# Fitting a nanobody to a WG repeat protein

The target was a WG containing repeat-containing protein from Bacillales, with this sequence: MKLYFQNEYLGEIQGASVEGMWMNGRIIPSKNMNRFKDFFAEIVNEESGFAEIDDKEGWLEEDNWFVVDKENGRRGICLPAIYHDGEINWRWR

The binder was a 121-residue nanobody, which started as: QVQLVESGGALVQPGGSLRLSCAASGFTFKYSSMRWYRQAPGKEREWVAYIDWDNGDTSYEDSVKGRFTISRDDARNTVYLQMNSLKPEDTAVYYCAKGLELFPRILIISWGQGTQVTVSS

Backbone model:
């Protein structure tokens, strides 16, 4: 499975499994992920339960996130959680 | 540019009913699970109700179960809270909220200004 923001390839997802409505896996990032790393680090580590986020590029827009799979094609996802150890969690749209 | 505007708060007698509305803009509402929170004077803001964007599943804080109903209208970008059998302990400012589902937790990224509900004889 391959993660995309719009048409920008962000990495390959390996070991995908299902837990309820959630997909879980590990991402091997592409070089394009570098501009997103601080964003994901901030949102997954926020302890207050509230964050002010300036979304100039539509990173918070659910319509912008996709997973591409050879068998199932391009499928929309909600904004994924991506952790520093490469864990990724998402929900299908 | 996420905007949430609550309305419908009022002064009511115990046992009364109110319907709160929250008008939403600046995001794709139909793919967003929505929540109501409330904050009584001198207390922390507490979760009240949740509605899932996909299957419409709802959940409620224990003290409001059976009295409050969350609903949504995707065509109007609006979430509602129907409040029945109101009690003085329901007196609070009510907020709708947009969050991010960051398994296994939630991050709230926007609140409305709130609407005051006062339940008093």
């Amino acid at each position: 499975m391959k993660l995309y923001f719009q048409n920008e390839y962000l990495g390959e997802i390996q070991g995908a499994s299902v837990e309820g409505m959630w997909m879980n896996g590990r991402i091997i990032p592409s070089k394009n992920m570098n501009r997103f790393k601080d964003f994901f680090a901030e949102i997954v580590n926020e302890e207050s339960g509230f964050a002010e986020i300036d979304d100039k590029e539509g990173w918070l827009e659910e319509d912008n996130w996709f997973v591409v799979d050879k068998e199932n094609g391009r499928r929309g996802i909600c904004l994924p959680a991506i952790y520093h150890d490469g864990e990724i969690n998402w929900r299908w749209r | 540019q996420v905007q949430l505007v609550e309305s419908g708060g009022a002064l009511v007698q115990p046992g009364g009913s109110l319907r709160l509305s929250c008008a939403a803009s600046g995001f794709t509402f139909k793919y967003s699970s929505m929540r109501w929170y409330r904050q009584a004077p001198g207390k922390e803001r507490e979760w009240v109700a949740y509605i899932d964007w996909d299957n419409g599943d709802t959940s409620y804080e224990d003290s409001v179960k059976g009295r409050f109903t969350i609903s949504r209208d995707d065509a109007r970008n609006t979430v509602y809270l129907q409040m029945n059998s109101l009690k003085p302990e329901d007196t609070a400012v009510y907020y709708c909220a947009k969050g991010l589902e960051l398994f296994p937790r939630i991050l709230i990224i926007s609140w409305g200004q709130g609407t005051q509900v006062t339940v008093s004889s």

All structures and outcomes here were predicted by computation, and none was measured in an experiment. Numbering runs sequentially along each chain and follows no antibody scheme.

The site mixed greasy and charged surfaces. The nanobody's third binding loop, CDR3, lay across the target's I43, F50, L60 and L79 and reached strands carrying W22, A81, Y83 and N89. CDR1 met an acidic stretch of the target, E61 to D63, while CDR2 sat against its loop arginines R91 and R93.

In each round, a script mutated the best design so far, called the parent, and the variant was compared with it.

## The CDR3 surface and the CDR2 salt bridge

In round 1, L100K made predicted binding much weaker. The binder's L100, in CDR3, had rested against the target's loop residues L60 and L79. With lysine there, the nanobody could not be placed reliably on the target. Trading a leucine contact for a charge was apparently costly in this version of the loop, and the starting design remained the parent.

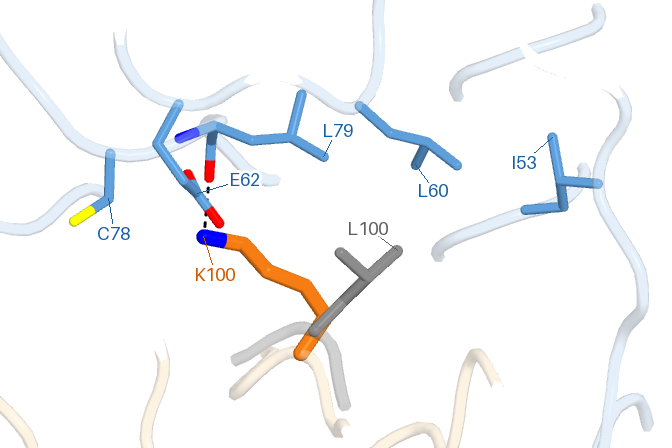
L100K, with the old side chain in gray, the new one in orange, and target residues including L60, E62 and L79 in blue. Only one of the repeated predictions is pictured each time, with dashes for its possible hydrogen bonds; only those that persist from model to model count as bonds in the text.

Round 2 compared D52E with the parent, and the computed outcome was negative for binding. The longer glutamate kept this CDR2 position's salt bridge to target R91. Elsewhere, binder T28 gained contacts with target E61 and D63, while binder L107 lost its packing against target E46, G49 and A51. The extra length may have nudged this design toward its CDR1 contacts at the expense of CDR3. The mutation was dropped.

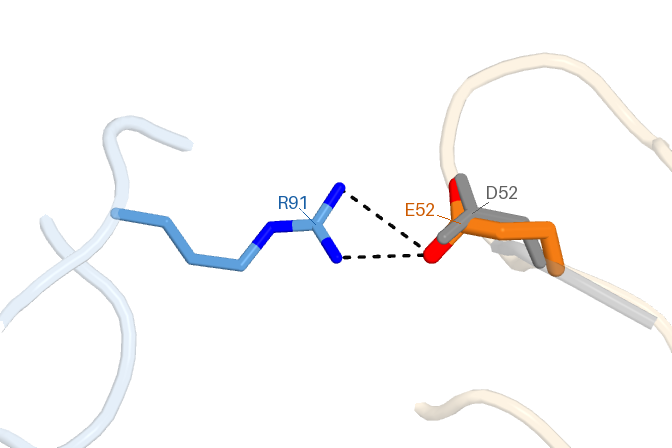
D52E beside the target's R91.

Round 3 swapped in F103P, and the nanobody ended up a stronger predicted binder. Its CDR3 phenylalanine had lain against target W22 and N89, with a backbone hydrogen bond to Y83. Proline gave up N89 but kept the rest, and the binder's neighbouring L102 picked up target V44. Proline restricts the backbone, so it may have favored a useful loop shape that mattered more than the aromatic ring. This variant became the parent.

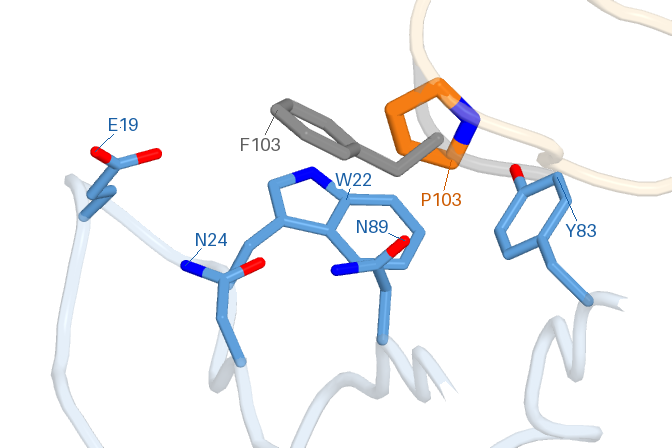
F103P with the target's W22, Y83 and N89.

## The contacts around target I43 and F50

With N55G/L107G/I109F in round 4, predicted binding went down sharply. In CDR3, L107 had nestled among target I43, E46, G49, F50 and A51, and I109 had leaned on target I53 and L60. CDR2's N55 only grazed target M21. The variant had no dependable binding geometry. Removing the well-packed leucine side chain was a plausible cause, but crowding by the new phenylalanine could also have contributed. The parent was kept.

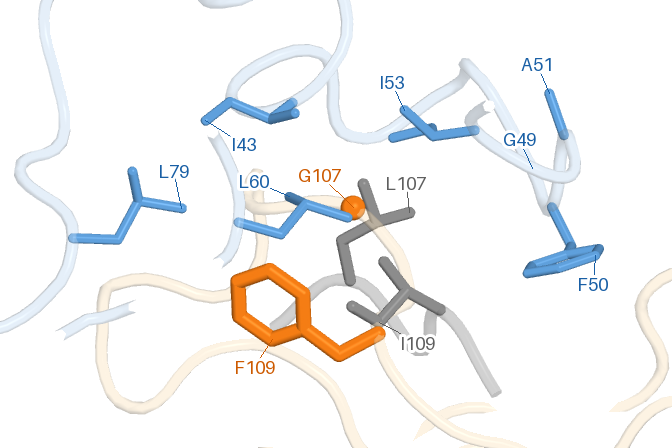
L107G and I109F among target residues including I43, F50, I53 and L60.

In round 5, grafting D52E/N55D/I108T onto the parent greatly loosened its modelled grip. The binder's I108 had touched target F50 while its backbone hydrogen-bonded to the backbone of G49 and A51. Threonine could in principle keep such bonds, though it offers less greasy surface. The other mutations lengthened the acid paired with target R91 and added a charge near target M21. The resulting complex was too uncertain to separate these effects, and nothing was carried forward.

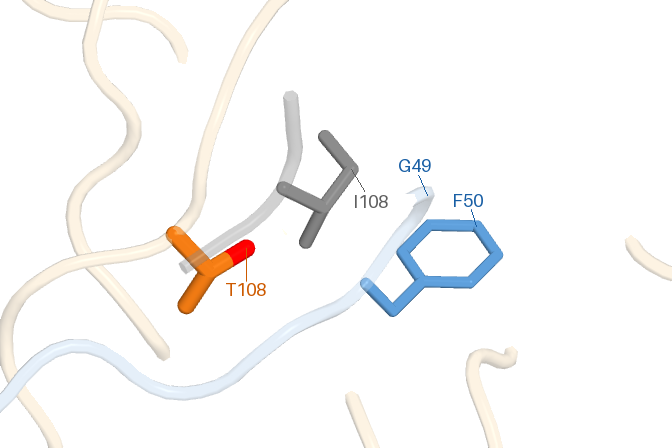
I108T next to the target's G49 and F50.

In round 6's L100W variant, predicted recognition of the target was far poorer. The parent's leucine fitted against target I43, L60 and L79, whereas the tryptophan variant found no convincing placement and was discarded. Tryptophan is also hydrophobic, so its size or shape was the likelier problem.

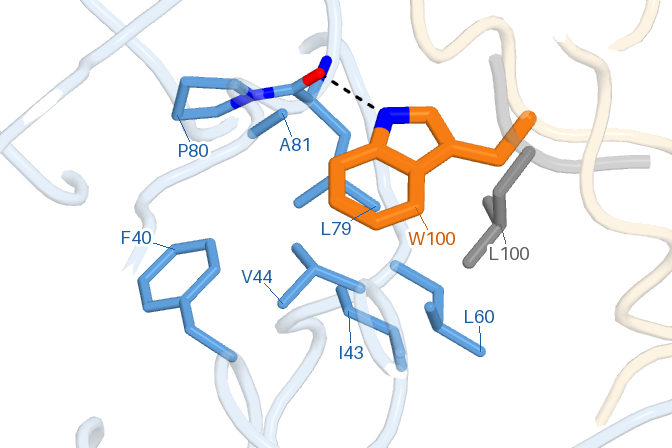
L100W among target residues including I43, L60 and L79.

In round 7, E101Y/L102M/L107M made computed binding much weaker. These CDR3 residues had all touched the target: E101 at W22, L102 at I43, V44 and A81, and L107 at the patch around F50. Methionine is greasy like leucine but unbranched and more flexible, so it may have filled those spaces less well. With no trustworthy structure, the tyrosine could not be excluded as a cause. The parent stayed.

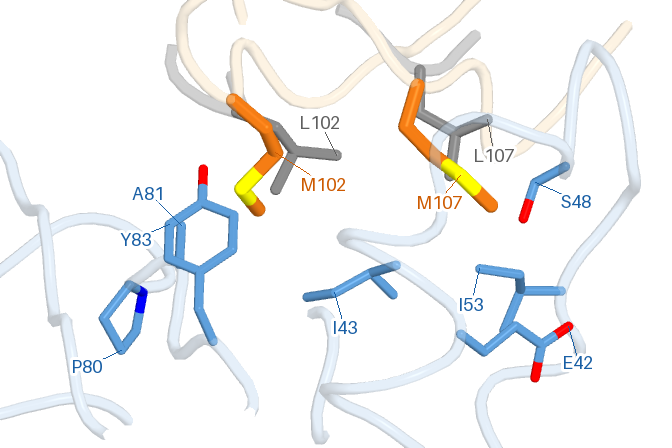
L102M and L107M with target residues including I43, P80, A81 and Y83.

Round 8 set D52T/I108L/S110T against the parent, and the computed outcome was strongly negative. Threonine lacks the charge that let binder D52 form a salt bridge with target R91. The other mutations sat by target F50, which binder I108 had packed against and S110 had only brushed. The variant's position on the target was unresolved, so the lost charge was just one possible explanation. It was set aside.

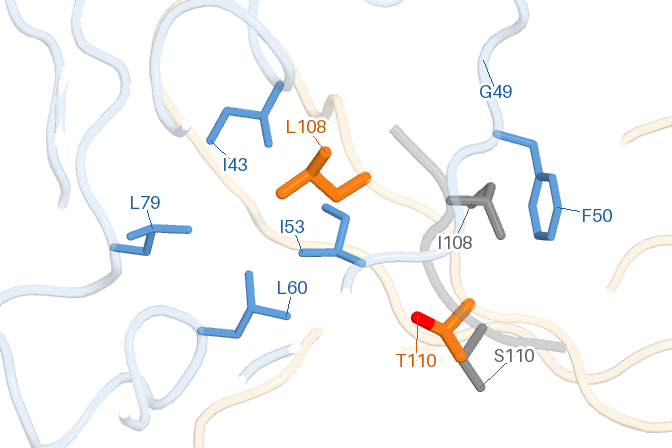
I108L and S110T, laid onto the earlier design's pose, with target residues including G49 and F50.

## CDR1 and the hydrophobic side chains of CDR3

Swapping in Y31N for round 9 left the nanobody a much weaker predicted binder. This CDR1 tyrosine had rested on target E62 and R93, and without it no reliable complex emerged. Charged side chains have carbon stems that an aromatic ring can lie against, and the small, polar asparagine probably could not supply that surface. Y31 was retained.

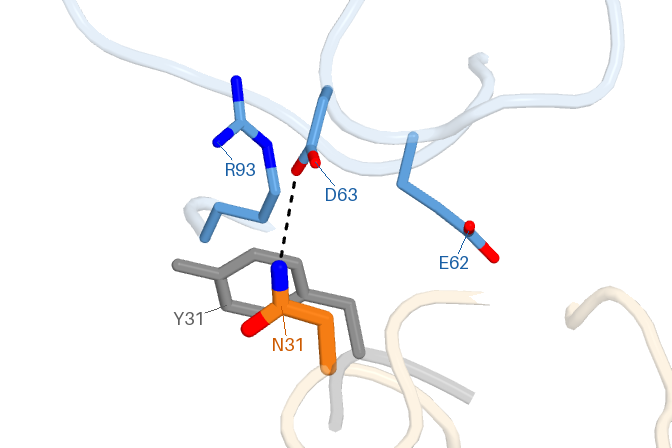
Y31N beside the target's E62, D63 and R93.

Under T28M/D52L/L107N in round 10, expected binding fell steeply. Methionine lacked the hydroxyl of binder T28, which had hydrogen-bonded to target E61 and D63. Leucine removed the charge facing target R91, and asparagine put a polar group where binder L107 had met target I43 and F50. Any of these mismatches might explain why the variant could not be positioned with confidence. None was kept.

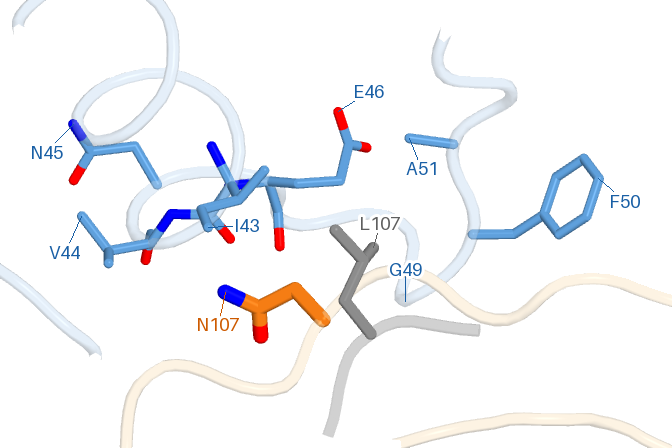
L107N, laid onto the earlier design's pose, with target residues including I43, E46 and F50.

Grafting on L100W/L102W/L107I in round 11 loosened the predicted grip by a wide margin. All three binder leucines had touched target I43, so this put two bulky rings and a differently branched side chain around one helix residue. Overcrowding was a reasonable guess, though no clear bound structure was available to confirm it. L100W had already done badly alone, so the round said little about the other two mutations. The parent held.

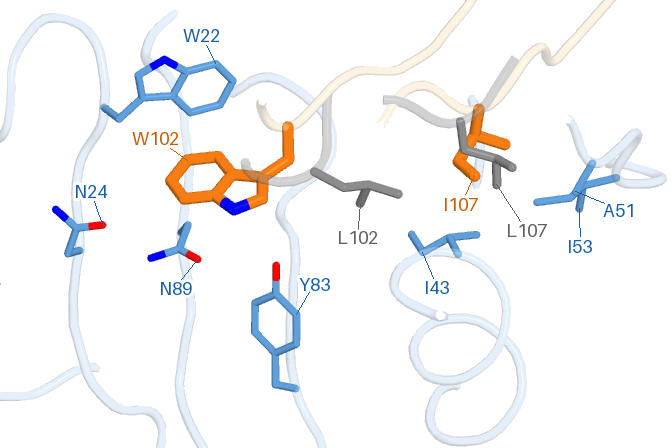
L102W and L107I with target residues including W22, I43, A51 and Y83.

In round 12's F27V/T28D/Y31V variant, modelled recognition was far poorer, and the binding geometry became uncertain. Binder F27 had made only glancing contact with target E61. T28D placed an acid where threonine had bonded to the target's acidic E61 and D63, and Y31V removed the ring from target E62 and R93. Repulsion and lost packing could both have contributed, and CDR1 was left as it was.

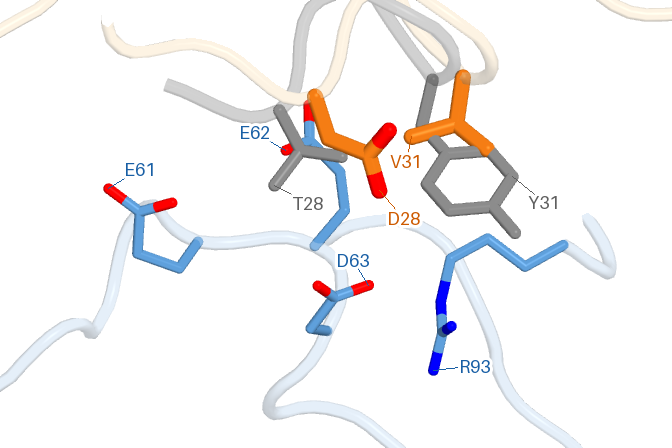
T28D and Y31V with the target's E61, E62, D63 and R93.

## CDR3 around target L79 and A81

In round 13, L100K made predicted binding stronger. Leucine had touched target I43, L60 and L79. Lysine kept the packing on L79, hydrogen-bonded to that residue's backbone, and lay against target E62 to form a salt bridge. Further along the loop, binder R105 moved its hydrogen bonds from the backbone of target V44 and E46 to that of E42 and N45, and binder L102 lost touch with target V44.

The same mutation had fared very badly in round 1, and the only difference between those parents was F103P. The proline may have shaped the loop so that lysine could use both its greasy stem and its charged tip. The F103P/L100K design became the parent.

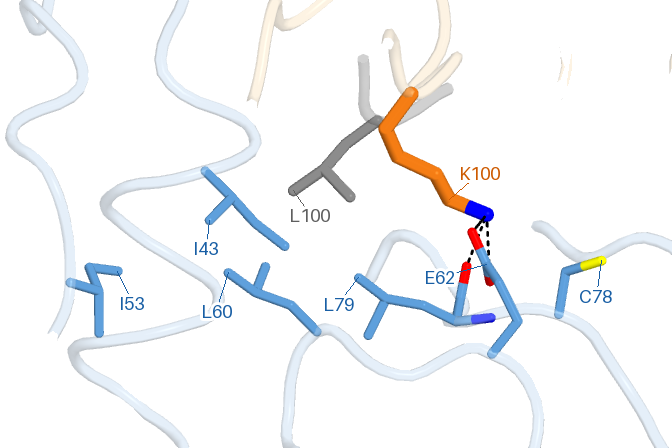
L100K among target residues including I43, L60, E62 and L79.

Round 14 compared D52E/L102F/P104R with that parent, and the computed outcome was positive for binding. Binder F102 kept leucine's contacts with target I43 and A81 and extended to L79 and P80. Where binder P104 had just skimmed target E46, arginine lay along E46 and Y83 and formed a salt bridge with target E87. Binder E52 preserved the bridge to target R91.

There were trades as well: binder E101 left target W22, and binder P103 gained target N89 while losing its backbone bond to Y83. Since D52E alone had hurt an earlier parent, the CDR3 mutations seemed the likelier source of the gain, but neither was tested alone. All three were carried forward.

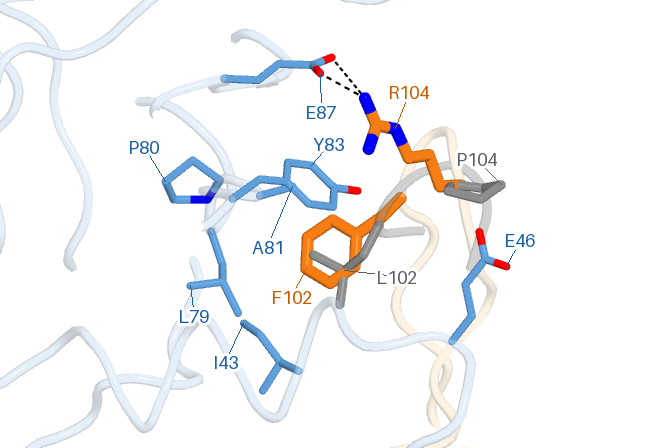
L102F and P104R with target residues including I43, L79, P80, Y83 and E87.

## The flanks at target F50 and E61 to D63

Round 15 swapped in I108G, and the nanobody ended up a far weaker predicted binder, with no settled position on the target. In this parent, binder I108 only grazed target F50, so the contacts did not explain so large a loss. Glycine may have made CDR3 too flexible to hold its shape. The isoleucine stayed.

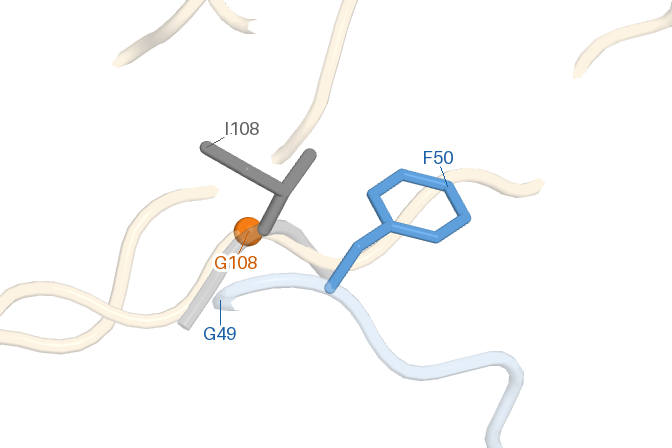
I108G next to the target's G49 and F50.

With T28S/Y31H/I108G in round 16, predicted binding went down heavily, and the complex was again poorly defined. Binder T28 had hydrogen-bonded to target E61 and D63, and binder Y31 had covered target E62, D63 and R93. Serine kept a hydroxyl and histidine a ring, but I108G had been enough for a large loss alone, so their effects could not be judged. The variant was dropped.

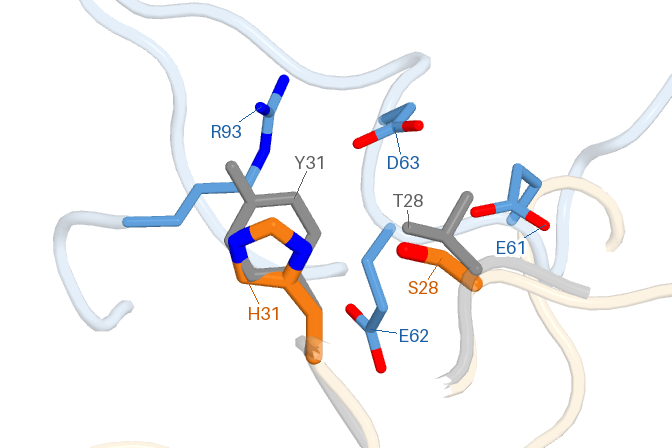
T28S and Y31H, laid onto the earlier design's pose, with the target's E61, E62, D63 and R93.

## The whole interface

The best design came from round 14 and carried D52E/L100K/L102F/F103P/P104R. It was predicted to bind far better than the start, with a confidently modelled interface.

Its sequence was: QVQLVESGGALVQPGGSLRLSCAASGFTFKYSSMRWYRQAPGKEREWVAYIEWDNGDTSYEDSVKGRFTISRDDARNTVYLQMNSLKPEDTAVYYCAKGKEFPRRILIISWGQGTQVTVSS

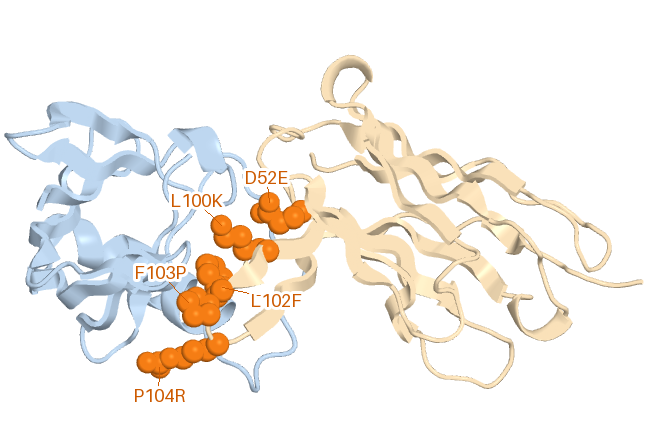
The final complex, with the target in pale blue, the binder in pale orange, and side chains that differ from the start as orange spheres.

The predictions favored a CDR3 that combined fitted hydrophobic side chains with well-placed positive charges. Binder F102, L107 and I109 covered the target's greasy surface at I43, F50, L60 and L79 to A81. Binder K100 and R104 paired with target E62 and E87, and binder R105 hydrogen-bonded to the target's backbone. Proline was preferred over phenylalanine at binder position 103, and lysine at 100 helped only with that proline present.

Outside CDR3, the favored binder kept a hydrogen-bonding threonine at 28 and an aromatic ring at 31 against the target's acidic stretch. It met target R91 with acids at 52 and 54 and a tryptophan at 53.

The clearest things to avoid in the binder were tryptophan at 100, asparagine at 31 and glycine at 108, each predicted to be very costly alone. The predictions also disfavored replacing L107 or removing the acid at 52, although those changes were only seen alongside other mutations.